Client: My target is a bacterial DUF433 domain-containing protein: MRHPHIVIDPTVAHGKPCIRGTRVLVENILDLVAQGYTFDDIIRRAHPQLTKEQLADAVAYANELLRNEEVEPASARV

My starting design is a 76-residue minibinder: SLSKKELIKIVEDLGKEYGKTDEDKKAFKGMVAAIKSGKEKDVDKAVKKLAALNDKNPDWPLNLGKIFVPIYEAIQ

Predicted complex (target, then binder):
């Protein structure tokens, strides 16, 4: 199991990936990272029930999806 | 950015809507008290309590943690 802390449960946020045992979505973690928050900041100020291992797993999971996702090129659409 | 007064109102409203058990109500009131105190350690304690309750309550807002960041900003 590559991402043991990440679960997809159809009953949580329509099956969006979340941290196991919580209702914290991977996308919510990524939003905070994008805003410049460190893992310590995320744990301290947003999601104190999480560990750095769980946060690292969320980022790694998102990166795996990125590697496997088909992306249409930015093309001649005007 | 939201003021302490605005954030207190938001937390009080959340407590009215989602605070079902005595434990829930105490946790929301604890956050209001923490915001009023302006002490970061008090807010830390209140955040831990609310986050744990949110994980156990599927009918609470999905991203309740979203309100904690502005609370820290408002107290310092």
């Amino acid at each position: 199991m590559r991402h043991p802390h990440i679960v997809i449960d159809p009953t949580v946020a329509h099956g969006k990936p979340c941290i196991r045992g919580t209702r914290v979505l991977v996308e919510n973690i990524l939003d905070l990272v994008a805003q410049g928050y460190t893992f310590d900041d995320i744990i301290r100020r947003a999601h104190p029930q999480l560990t750095k291992e769980q946060l690292a797993d969320a980022v790694a999971y998102a990166n795996e999806l990125l590697r496997n996702e088909e992306v249409e090129p930015a093309s001649a659409r005007v | 950015s939201l003021s302490k007064k605005e954030l207190i109102k938001i937390v009080e409203d959340l407590g009215k809507e989602y605070g079902k058990t005595d434990e829930d109500k105490k946790a929301f009131k604890g956050m209001v008290a923490a915001i009023k105190s302006g002490k970061e350690k008090d807010v830390d304690k209140a955040v831990k309590k609310l986050a744990a309750l949110n994980d156990k309550n599927p009918d609470w807002p999905l991203n309740l943690g979203k309100i904690f960041v502005p609370i820290y900003e408002a107290i310092q």

Where do they meet?

Consultant: The binder's helix 3 runs past target R44, P48 and Q49 to T22 and R23. The following binder loop hydrogen-bonds to target R23 through its backbone, and helix 4 rests against target Y37, R45 and A46. All the structures and binding effects here come from computation, not measurement.

Client: The first step is D55S. Binder D55 lies against target T22 and Q49, hydrogen-bonding to Q49 and the R23 backbone. Does the edit improve complementarity?

Consultant: No, predicted binding worsens, and no reliable bound arrangement emerges. Serine is probably too short to make both hydrogen bonds. The starting design remains the current lead.

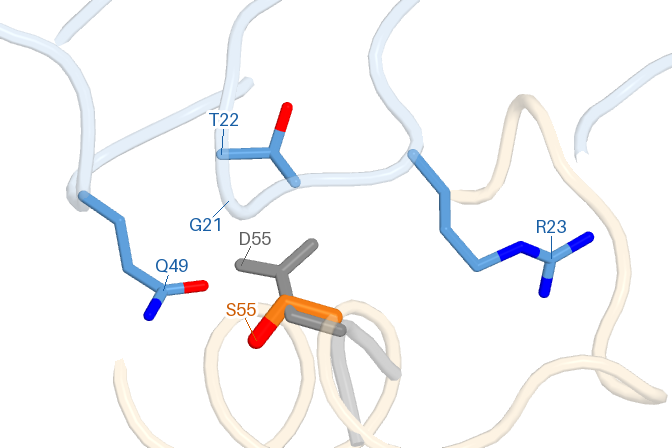
Binder edit D55S, with the old side chain gray, the new one orange, and target G21, T22, R23 and Q49 blue. Each close-up shows one of several predicted models, with close polar atoms joined by dashes; the text goes by what most predictions agree on, which may be fewer bonds.

Client: Binder L62, in the loop, touches target A13 and R23. Tell me if L62W compromises binding.

Consultant: No, modelled binding is about the same. Tryptophan touches the same residues, so its extra bulk seems to add nothing useful. L62 stays.

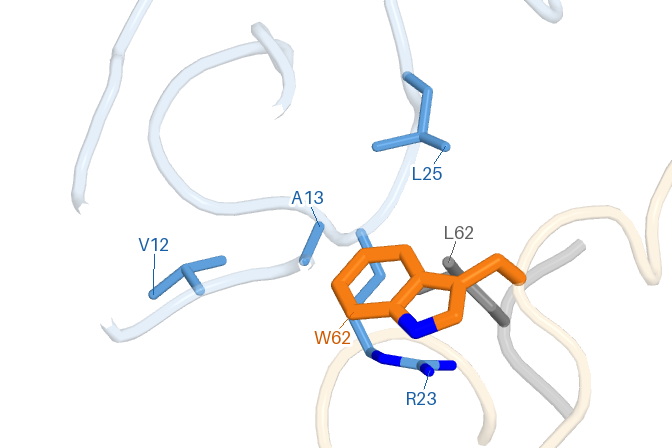
L62W beside target V12, A13, R23 and L25.

Client: Binder A51, in helix 3, sits against target P48. Is A51S neutral for binding?

Consultant: Yes, essentially neutral in the prediction. Serine still meets target P48, suggesting that a small side chain fits with or without a hydroxyl. The current lead keeps alanine.

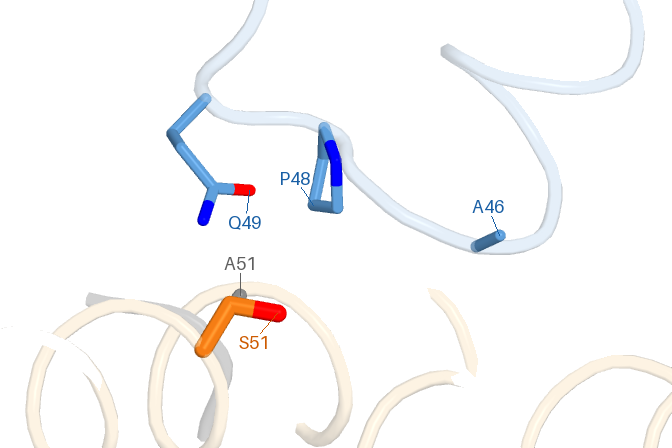
A51S beside target A46, P48 and Q49.

Client: Binder N54, late in helix 3, hydrogen-bonds to target R23 through both backbone and side chain. How does N54Q change affinity?

Consultant: It is predicted to lower it, and the binder's placement becomes uncertain. The extra methylene may push the amide out of hydrogen-bonding position. The edit is dropped.

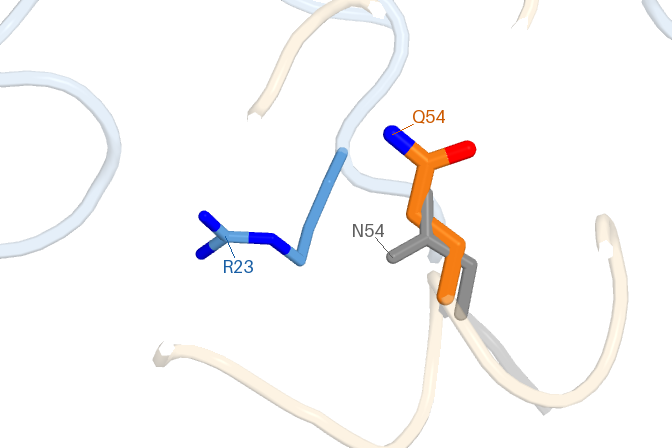
N54Q beside target R23.

Client: N54F replaces that same asparagine, with its bonds to target R23. Is binding up, down, or flat?

Consultant: Up, as computed. F54 keeps the backbone bond and lies against target R23 and V24. A flat ring can cover both arginine and valine, which probably outweighs losing the side-chain bond. Elsewhere, binder N63 leaves target N28, and binder Y72 loses its bond to the target R44 backbone. The N54F design becomes the current lead.

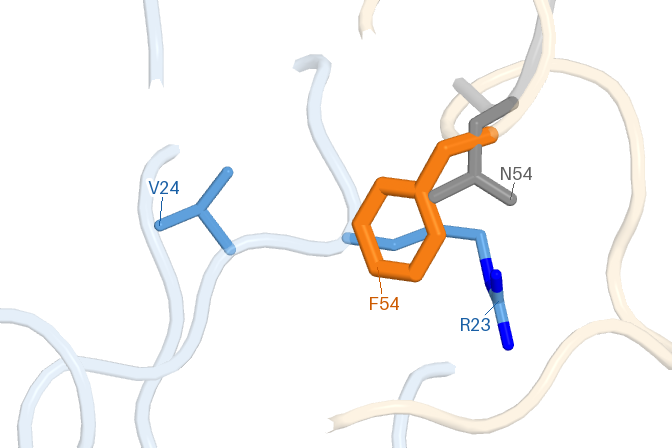
N54F beside target R23 and V24.

Client: Binder K48, in helix 3, leans on target P48. Does K48M improve the fit?

Consultant: No, modelled binding worsens, so K48 stays. Methionine still touches target P48, and the contacts don't explain the loss. Lysine's charge may suit the surroundings better.

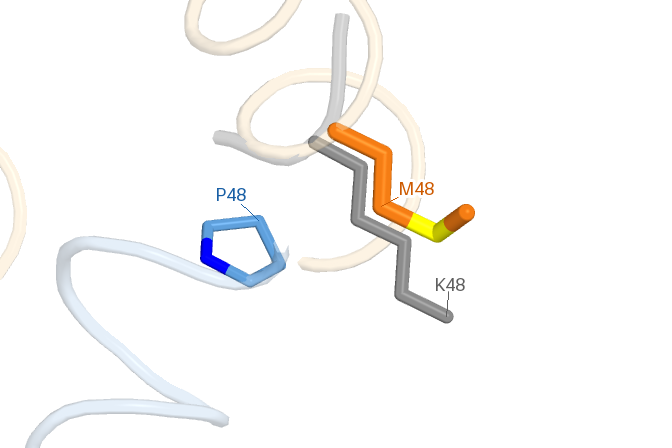
K48M beside target P48.

Client: The backbone of binder loop residue P58 hydrogen-bonds to target R23. Tell me if P58Y compromises binding.

Consultant: Yes, predicted binding is badly compromised. Tyrosine keeps the bond and adds packing against target R23, but binder D44 loses its packing on target R44. Proline's rigidity probably shapes the loop in a way that an added contact cannot replace. P58 stays.

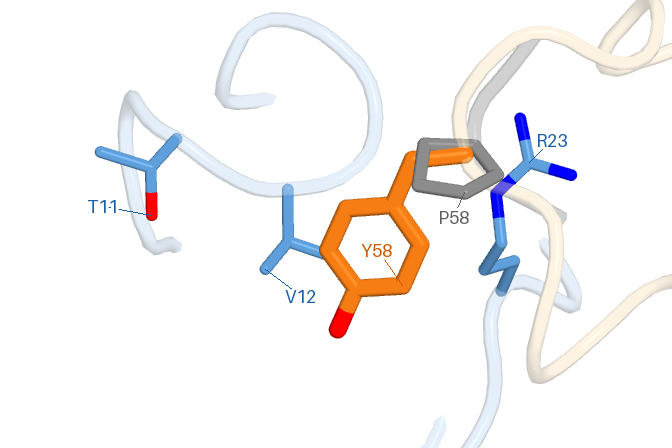
P58Y beside target T11, V12 and R23.

Client: Binder W60, in the same loop, also bonds to target R23 through its backbone. Is W60F a neutral change?

Consultant: No, it's predicted to be detrimental. The bond survives, but packing is lost between binder D44 and target R44, and between binder L62 and target L25. The larger ring may brace the loop, and the current lead keeps it.

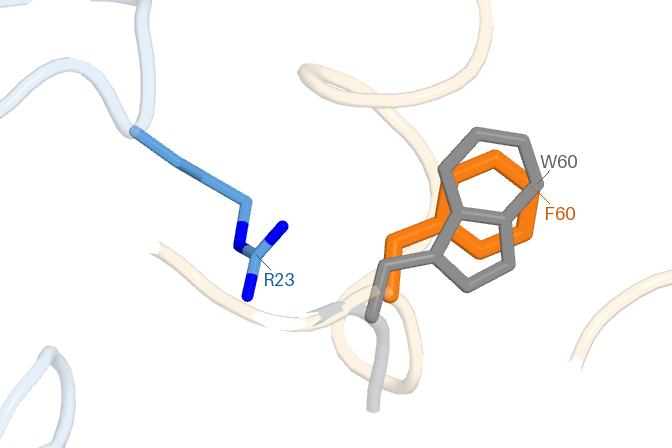
W60F beside target R23.

Client: In the current lead, D55 touches target T22 and bonds to target Q49 and the R23 backbone. How does D55Y change affinity?

Consultant: Expected affinity falls sharply, and the binder has no dependable placement. Tyrosine is probably too bulky here. Since serine also does poorly, the site seems to favor aspartate's particular reach and hydrogen bonding. D55 stays.

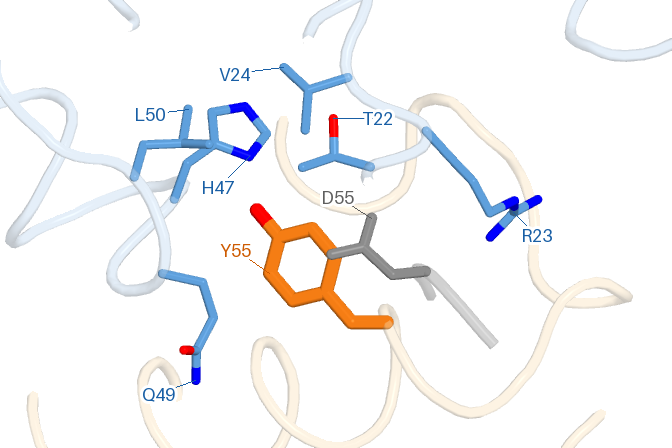
D55Y beside target T22, R23, V24, H47, Q49 and L50.

Client: Binder V69, in helix 4, rests on target Y37. Up, down, or flat for V69W?

Consultant: Down, and far down in the prediction. Tryptophan hydrogen-bonds to target Y37 and touches Y37, D41 and R45, while binder L62 loses target L25. Accommodating the big ring may shift the binder at the loop's expense. V69 stays.

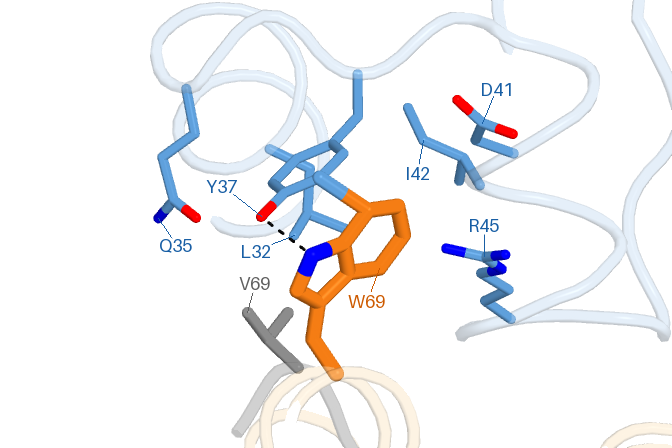
V69W beside target L32, Q35, Y37, D41, I42 and R45.

Client: Binder F54 covers target R23 and V24, with a backbone bond to R23. Does F54I improve complementarity?

Consultant: No, computed binding worsens greatly, with no trustworthy arrangement of the complex. Hydrophobicity alone seems insufficient: branched isoleucine lacks the flat face that phenylalanine offers the arginine. F54 stays.

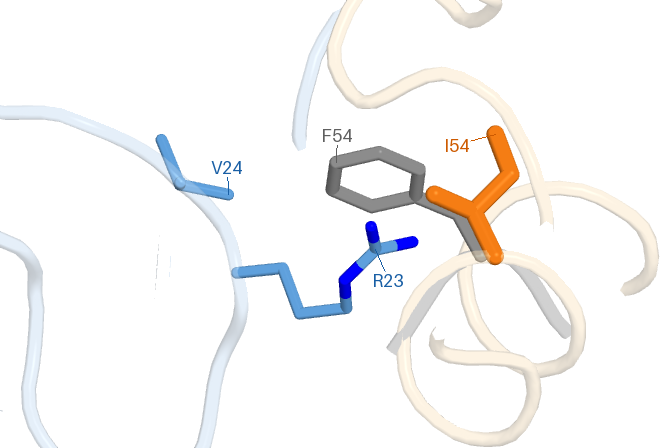
F54I beside target R23 and V24.

Client: Binder P70, in helix 4, makes no lasting contact with the target. Tell me if P70A compromises binding.

Consultant: It doesn't; it strengthens predicted binding. Alanine has no lasting contact either, but binder Y72 regains its bond to the target R44 backbone, and binder E73 gains one to target Y37. Binder D44 loses its packing on target R44. Proline interrupts a helix's hydrogen bonding, so replacing it probably lets helix 4 present its other residues better. P70A joins N54F in the current lead.

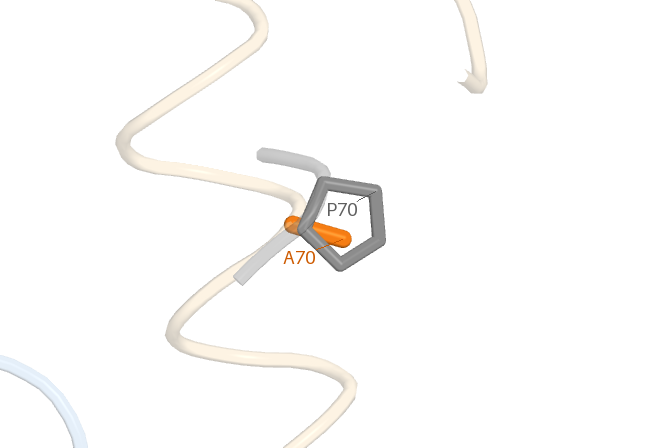
P70A, with no target residue near enough to draw.

Client: Binder D44, in helix 3, now only grazes target R44. Is D44P neutral for binding?

Consultant: No, it's highly detrimental as modelled. Proline holds no steady contact with the target, and binder E40 loses its salt bridge to target R45. Proline likely distorts helix 3, a risk even where the old side chain touches little. D44 stays.

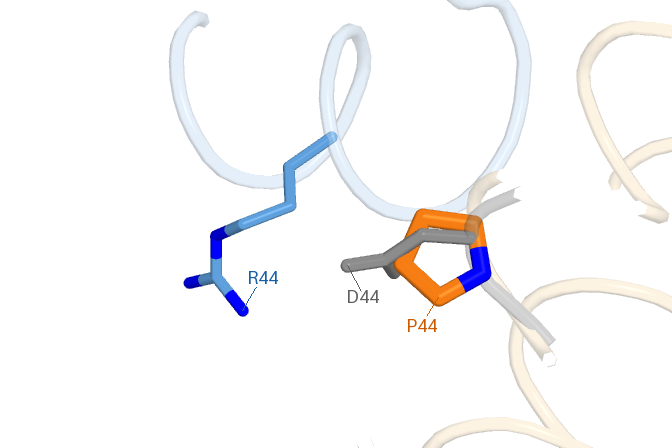
D44P beside target R44.

Client: Binder F68, in helix 4, sits on target A46. How does F68W change affinity?

Consultant: The prediction is that it raises it. Tryptophan still sits on target A46, and binder D44 packs against target R44 again. Binder E40 loses its bridge to target R45, and binder Y72 its bond to the target R44 backbone. The broader ring may fill the space better, though these mixed changes don't settle the reason. F68W is carried into the current lead.

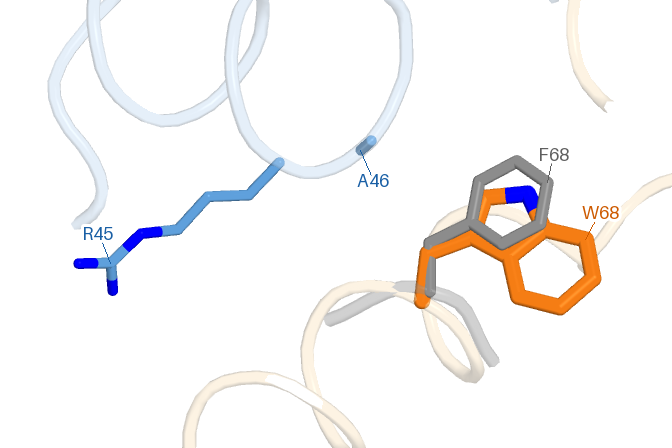
F68W beside target R45 and A46.

Client: Binder E40, in helix 3, forms a salt bridge with target R44. Up, down, or flat for E40F?

Consultant: Down, by prediction. Phenylalanine only brushes target R44 and R45, which probably fails to repay the lost charge pairing. E40 stays.

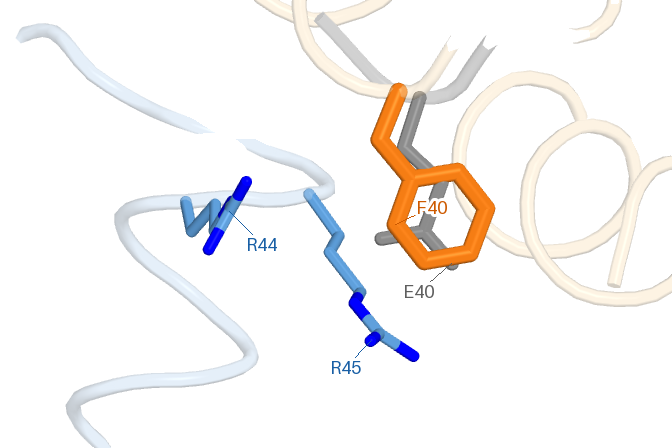
E40F beside target R44 and R45.

Client: Binder loop residue N57 bonds to target R23 through its backbone. Does N57G improve complementarity?

Consultant: No, predicted binding worsens greatly at this step. Glycine keeps the bond, and binder E40 and N63 regain target R45 and N28 respectively, while binder D44 loses its packing on target R44. Those contacts don't account for so large a drop. Glycine may leave the loop too flexible, and N57 stays.

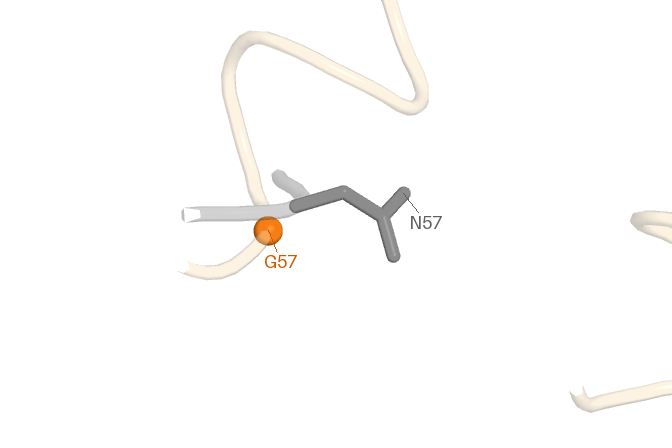
N57G, with no target residue near enough to draw.

Client: Which design comes out best overall?

Consultant: The one carrying N54F, F68W and P70A: SLSKKELIKIVEDLGKEYGKTDEDKKAFKGMVAAIKSGKEKDVDKAVKKLAALFDKNPDWPLNLGKIWVAIYEAIQ

It is predicted to bind far better than the start, with a confidently modelled interface. That interface also includes a salt bridge from binder K66 to target D31, and a hydrogen bond from the binder L62 backbone to target N28.

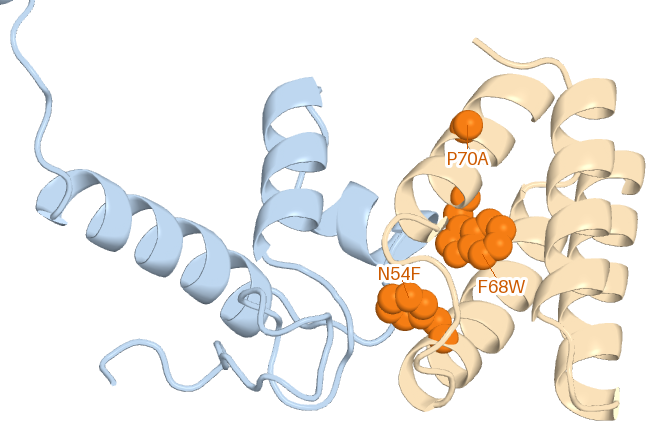
The whole final complex, with the target pale blue, the binder pale orange, and side chains that differ from the start as orange spheres.

Client: So what does this target want from a binder?

Consultant: The predictions favor a well-shaped cradle for target R23, made from the backbone of binder positions 54, 57, 58 and 60. They prefer an aromatic ring at 54, covering target R23 and V24, and aspartate at 55, bonding to target Q49 and the R23 backbone. Binder N57, P58 and W60 are worth keeping even though they bond through the backbone, probably because they set the loop's shape.

Along helix 3, the favored design has an acidic pair, E40 and D44, facing target R44, while binder V47, K48 and a small residue at 51 meet target P48. Along helix 4, the predictions prefer tryptophan at 68 over target A46, compact valine at 69 against target Y37, and alanine at 70. Binder position 62 accepts either leucine or tryptophan.

They disfavor proline at binder helix positions 44 and 70, glycine at 57, and hydrophobic replacements for the charges at 40 and 48. They also disfavor large rings at 55, 58 and 69, even where the ring adds contacts with the target.